Designing a minibinder for a Bacteroidota restriction endonuclease domain

A tyrosine on one of the target's helices stands out at this site, lying beside an aromatic-rich strand, with charged residues around the rim. The target is a restriction endonuclease domain-containing protein from Bacteroidota, possibly just one domain of it. Every structure and binding outcome here is computed, not measured.

Target: MNDNLIIMGVNAPRIHQAIIAKLIYGLTDLYLKAHTQLFPYPETMVDESQTSPAPDVLLVNTQTDLTRAIIEITHTQGVKKDAQKLQELMQVYDIPEGFVYDYKLGIWYKFNLSNGEQKENASWCDAAGVDLAKLLF

Starting binder: MSRREEARRRRRLERRRLAEEEWAELIEIAHFLAERGADDDELAELFMEYLAVFREARRRGDLRGAVERVRARKRRLRRRR

This is the structural model for those sequences.
Amino acid sequence: MNDNLIIMGVNAPRIHQAIIAKLIYGLTDLYLKAHTQLFPYPETMVDESQTSPAPDVLLVNTQTDLTRAIIEITHTQGVKKDAQKLQELMQVYDIPEGFVYDYKLGIWYKFNLSNGEQKENASWCDAAGVDLAKLLF
Amino acid sequence: MSRREEARRRRRLERRRLAEEEWAELIEIAHFLAERGADDDELAELFMEYLAVFREARRRGDLRGAVERVRARKRRLRRRR
């Protein structure tokens, strides 16, 4: 039995939810002010008809109804696994941008559908025209 | 596009409209609280509360009721002046 089976205390769910909440607030505010065409959805399946995974945040273009970005909020220990799952989801649904945020270290990782991991400007979402890190005040 | 696909699209659009309405009301509450001195952590707590409300309303298929709860809270906050 692996002693790491000790669950990250109940506090991990609160900080995870707080970060999702800040992203939803900031992105919805930008959408309502017409600074972006992308609308954020928390904890929503990419495709309900296929019972797809439900990333922590989806960014959907309201004119095309296509998911343009997905964001996962992850503890350091889960970054590698969640990045792999996120990239697989991007391939299945043709999602151009994906982000993993390590909430313990405060590090953004960005993945492009066409080019893989992007190390420069890893919190900048091209489709939304916004730096996601600035929404985590 | 088949009739089944059209029905799914219409349901998605209606859910999006209801979500936009709910978030717009919540943002008004957040701005009201910010004007009265709420800091960023307090605003995040507000949105965490309503993420839970949204999740439950989506499970029950009652997004309209969730919008009304936000509106009721907005009305109560404005009366307490």

The 81-residue binder meets the target with its first two helices. All mutations are in the binder, and each mutant is made from, and compared with, the best design so far.

1. Q: Binder I27, in helix 1, packs against target Y25, T28 and D29. Does I27H leave predicted affinity intact? A: No, it drops sharply, and the model cannot place the mutant with confidence. A polar ring is probably a poor substitute for a branched hydrocarbon against this target helix. I27 stays.

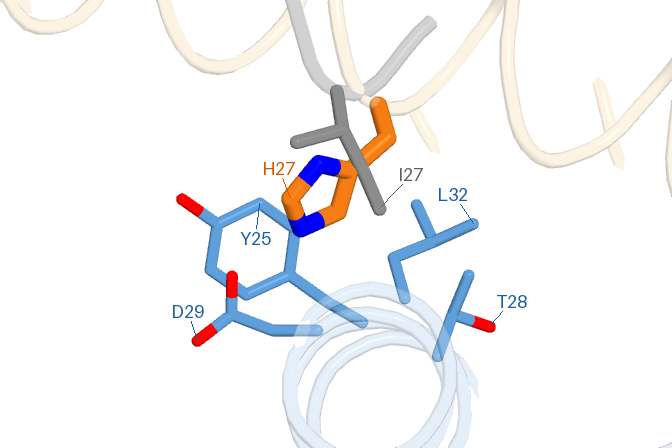
I27H beside target Y25, T28, D29 and L32, with the old side chain gray, the new one orange and target residues blue. The close-ups each come from a single predicted structure, whose polar contacts are dashed; a bond that most other predictions lack is treated as absent in the text.

2. Q: Binder R16 (helix 1) touches target Y41 and T62 and forms a salt bridge with D65, while binder M48 (helix 2) lies against target R14, Q17 and A18. How would R16N+M48R change modelled engagement? A: It weakens it greatly, leaving no reliable pose. Asparagine cannot make the salt bridge, and the new arginine may repel target R14. Either could be responsible, and neither is kept.

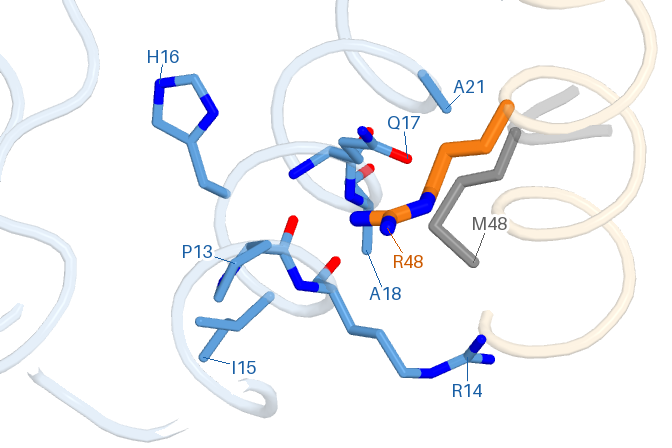
M48R, laid onto the earlier design's pose, near target R14, Q17 and A18.

3. Q: Binder R8, in helix 1, only grazes target S49. Is the target predicted to be bound less tightly after R8K? A: No, about equally tightly. Lysine makes no lasting contact, suggesting that this edge position contributes little. R8 stays.

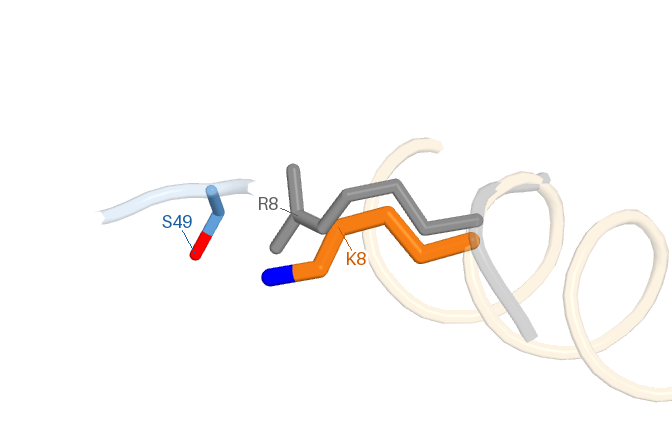
R8K near target S49.

4. Q: Binder W23 (helix 1) covers target I24, T28, F39 and P42, and binder L51 (helix 2) meets target I20, A21 and P42. How does W23V+L51R change predicted affinity? A: It probably lowers it greatly, and no dependable complex emerges. Valine may leave a gap, and arginine brings charge to a nonpolar patch, but their effects cannot be separated. Both are discarded.

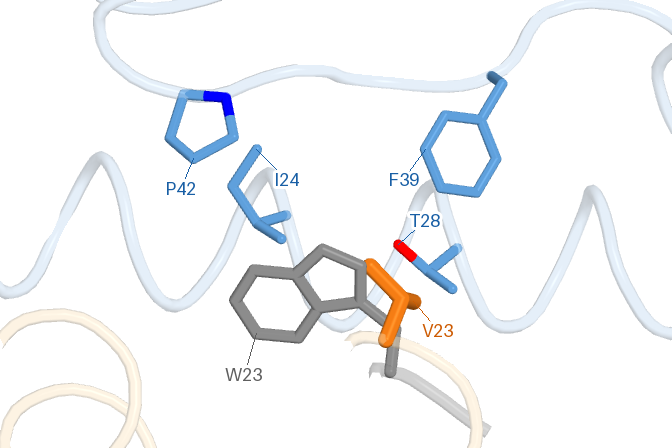
W23V, laid onto the earlier design's pose, with target I24, T28, F39 and P42.

5. Q: True or false: L51H alone, at the binder position touching target I20, A21 and P42, would favor binding in the model. A: False; it would strongly disfavor it, and the binder's placement becomes uncertain. These nonpolar neighbours likely offer little to compensate for burying histidine's polar nitrogens. L51 stays.

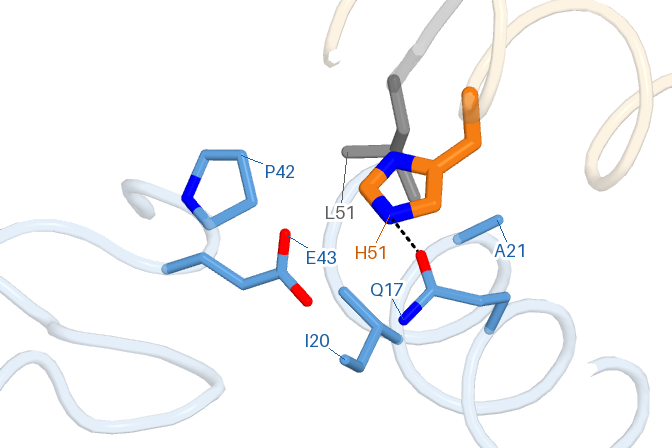
L51H among target Q17, I20, A21, P42 and E43.

6. Q: Binder E45, in helix 2, forms a salt bridge with target R14. Does E45R leave computed affinity intact? A: No, it falls steeply, with no trustworthy pose. The likely cause is that an attractive pair becomes two facing positive charges. E45 stays.

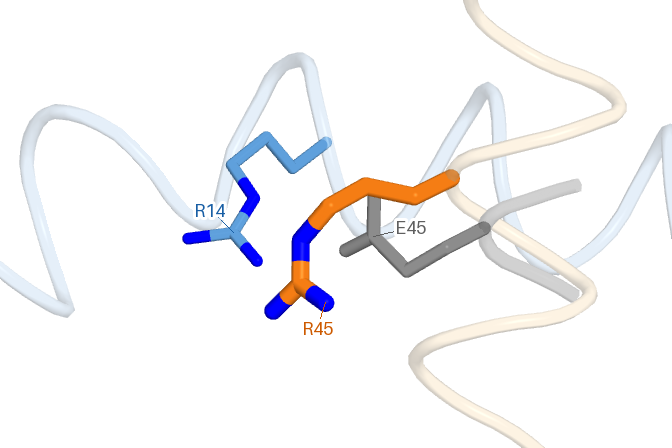
E45R next to target R14.

7. Q: Binder A19 (helix 1) touches target F39, while binder L43 (helix 2) has no steady partner on the target. How would A19I+L43V change predicted engagement? A: It strengthens it greatly. I19 now rests on target Y41, V43 meets target Y25, and binder I27 also reaches target L32. Branched hydrocarbons plausibly fit well against the two tyrosine rings, though neither mutation can be credited alone. This becomes the best design so far.

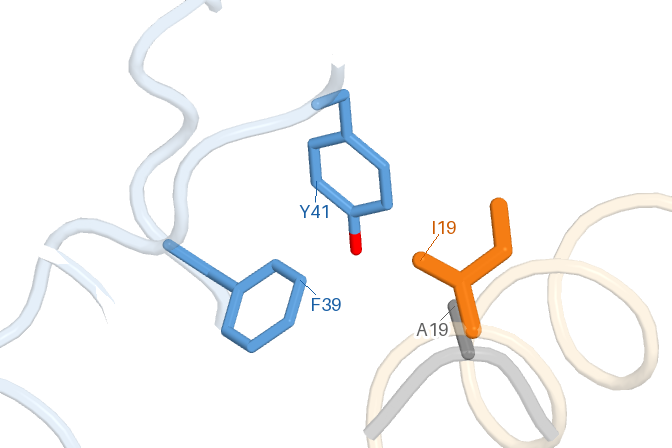
A19I with target F39 and Y41.

8. Q: Binder W23 sits in helix 1 against target I24, T28, F39 and P42. Is the target expected to be bound less tightly after W23L? A: No, more tightly. Leucine keeps only target I24 and F39, and binder F54 loses target P42, but binder R16 gains a hydrogen bond to the backbone of target M45. A smaller nonpolar side chain may let the helix settle more comfortably. W23L is carried forward with A19I+L43V.

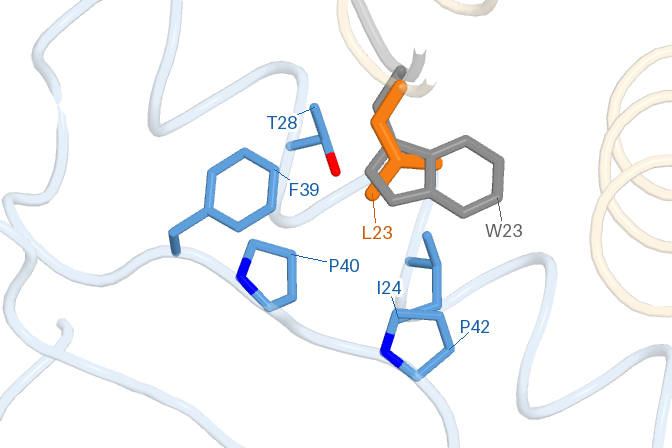
W23L with target I24, T28, F39, P40 and P42.

9. Q: Binder D40, in helix 2, just brushes target F137. How does D40L change modelled affinity? A: It probably lowers it. Leucine reaches target K22, Y25, L136 and F137, while binder R16 loses its hydrogen bond to target M45. The added packing brings no reward, perhaps because it shifts the binder or removes a negative charge near target K22. D40 stays.

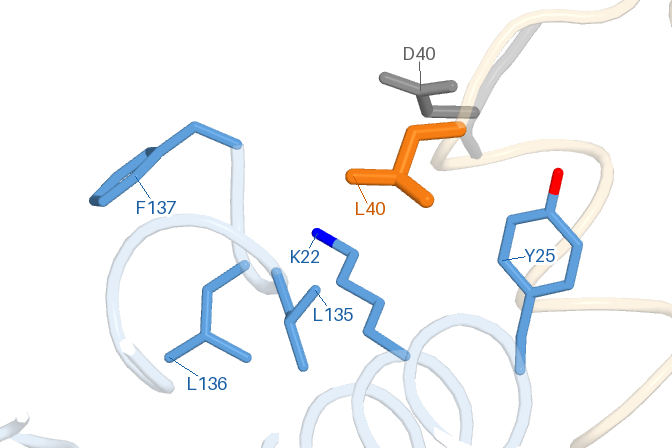
D40L near target K22, Y25, L135, L136 and F137.

10. Q: Binder D41, in helix 2, forms a salt bridge with target K22. True or false: D41E would favor predicted binding. A: False; binding would be essentially unaffected. Glutamate makes the same bridge, the flexible lysine presumably accommodating the extra length. D41 stays.

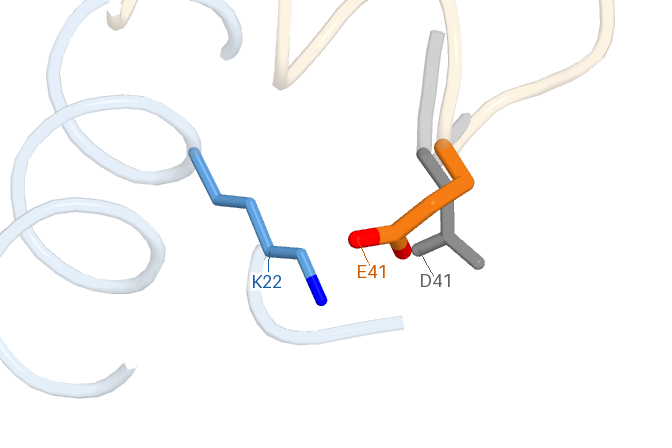
D41E beside target K22.

11. Q: Binder I19, in helix 1, rests on target Y41. Does I19V leave predicted affinity intact? A: Yes, it is about the same. Valine still meets that ring, so a slightly smaller branched side chain seems sufficient. Binder R16 loses its hydrogen bond to target M45 here too, which suggests the bond is dispensable. I19 stays.

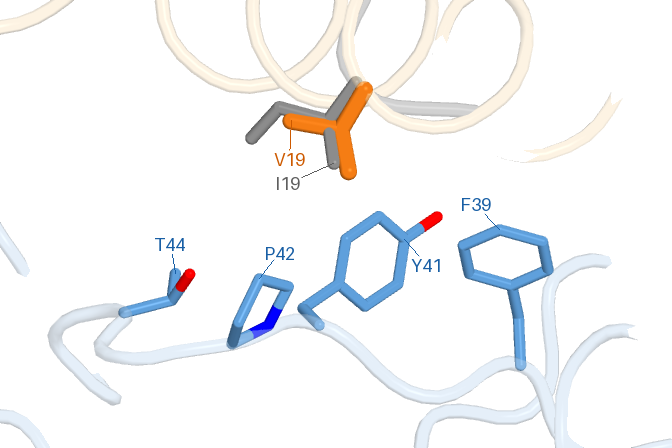
I19V with target F39, Y41, P42 and T44.

12. Q: In binder helix 1, L13 skims target D65 and I19 contacts target Y41. How would L13N+I19Y change computed engagement? A: It weakens it. N13 has no stable contact, while Y19 spreads over target F39, Y41 and P42 and hydrogen-bonds to the P40 backbone. Binder L23 gains target T28, but binder R16, E20 and L51 lose their hold on target M45, their packing on Y41 and their contact with P42, respectively. The bulky ring may crowd its neighbours, or asparagine may destabilize the helix. Neither is kept.

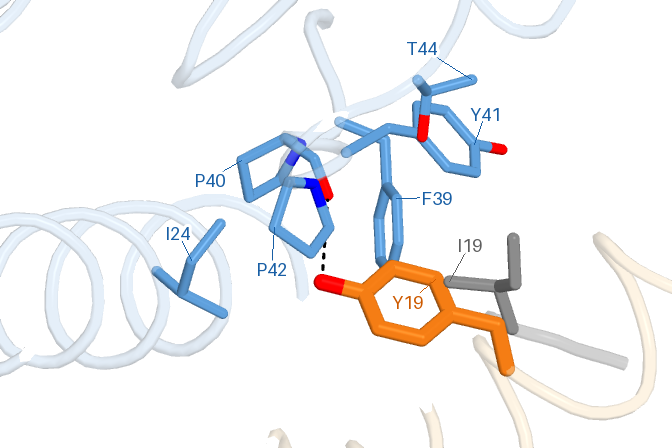
I19Y among target I24, F39, P40, Y41, P42 and T44.

13. Q: In binder helix 1, R15 now makes only glancing contact with target E48, and E20 lies against target F39 and Y41, hydrogen-bonding to the latter. Is the target predicted to be bound less tightly after R15K+E20R? A: Yes, less tightly. Yet K15 forms a salt bridge with target E48, and R20 keeps the glutamate's contacts. The interface offers no clear explanation, and both mutations are dropped.

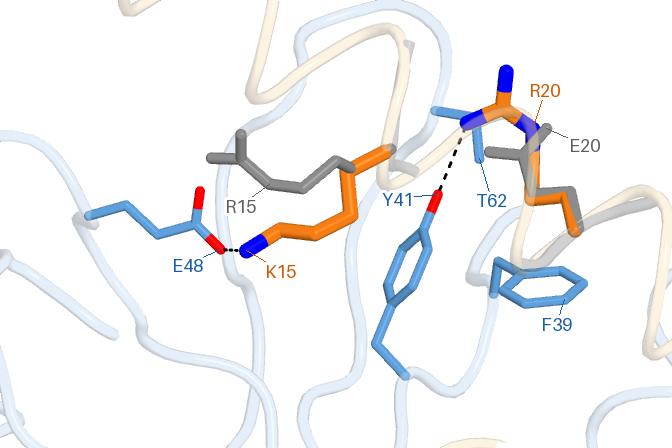
R15K+E20R with target F39, Y41, E48 and T62.

14. Q: Binder R12, in helix 1, leans on target E48 and forms a salt bridge with target D65. How does R12N change expected affinity? A: It probably leaves it about unchanged. Asparagine still touches target E48 but gives up the bridge, perhaps cheaply because binder R16 also pairs with target D65. R12 stays.

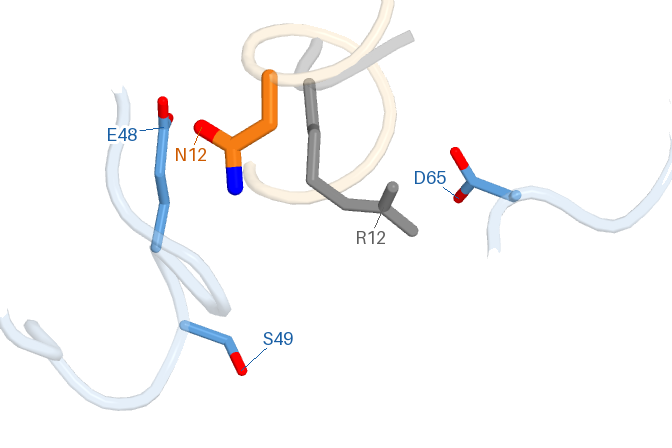
R12N near target E48, S49 and D65.

15. Q: Binder R15, in helix 1, has just a light touch on target E48. True or false: R15N would favor binding in the model. A: False; it would strongly disfavor it. Asparagine has no steady partner, and binder R16 loses its hydrogen bond to target M45. These small changes hardly explain so large a fall. Lost positive charge near target D47 and E48, or a less stable helix, may contribute. R15 stays.

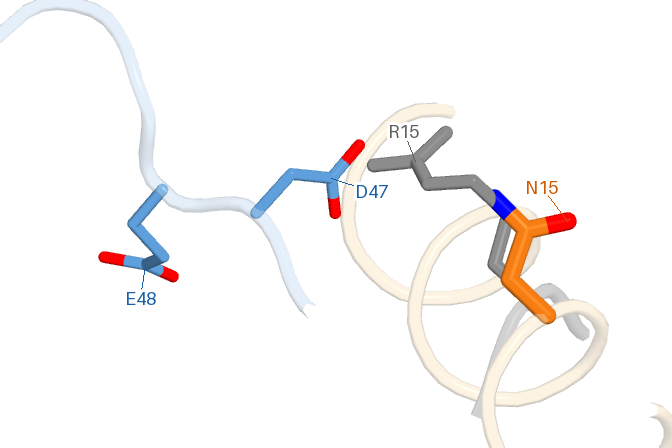
R15N near target D47 and E48.

16. Q: Binder E45, in helix 2, pairs its charge with target R14. Does E45Q leave predicted affinity intact? A: Yes, it is roughly unchanged. Glutamine hydrogen-bonds to target R14, and the salt bridge between binder D41 and target K22 disappears. Taken with E45R, this suggests that a neutral polar partner suffices where a positive one is poorly tolerated. E45 stays.

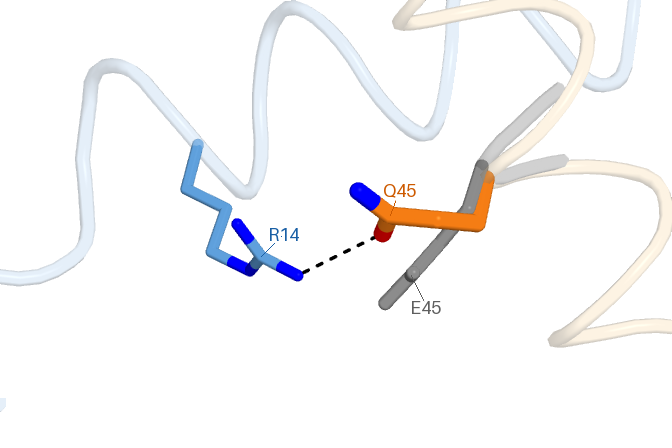
E45Q next to target R14.

The best design overall carries A19I+W23L+L43V. It is predicted to bind far better than the starting design, with a confidently modelled interface.

Final binder: MSRREEARRRRRLERRRLIEEELAELIEIAHFLAERGADDDEVAELFMEYLAVFREARRRGDLRGAVERVRARKRRLRRRR

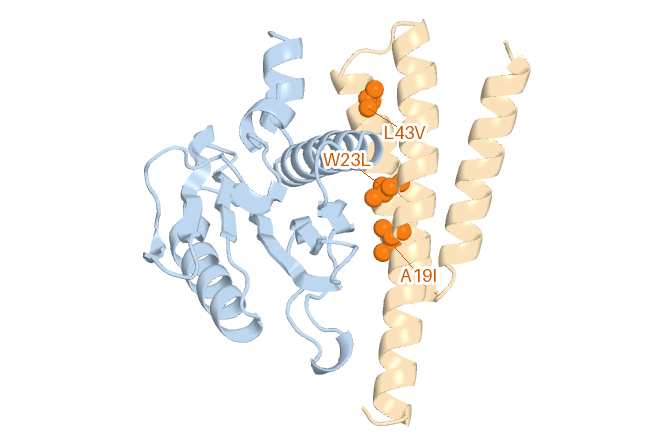
The final complex, with the target pale blue, the binder pale orange and side chains that differ from the start as orange spheres.

The predictions favor a nonpolar centre built from medium-sized side chains. On the binder, that means isoleucine at 27 against target Y25, T28 and L32, leucine at 51 against target A21 and P42, and leucine in preference to tryptophan at 23 against target I24 and F39. Isoleucine or valine at binder 19 suits target Y41, in designs that also have binder V43 against target Y25. Binder F47 and M48 complete the packing along the target helix, though neither is tested alone.

At the rim, the predictions favor glutamate or glutamine at binder 45, facing target R14, and keeping arginine at binder 15. Binder R16 pairs with target D65, but its individual importance is unresolved. Binder positions 8, 12 and 41 tolerate the substitutions tried. The predictions disfavor histidine at binder 27 or 51, positive charge opposite target R14, asparagine at binder 15 and leucine at binder 40, where touching more of the target comes with weaker modelled binding.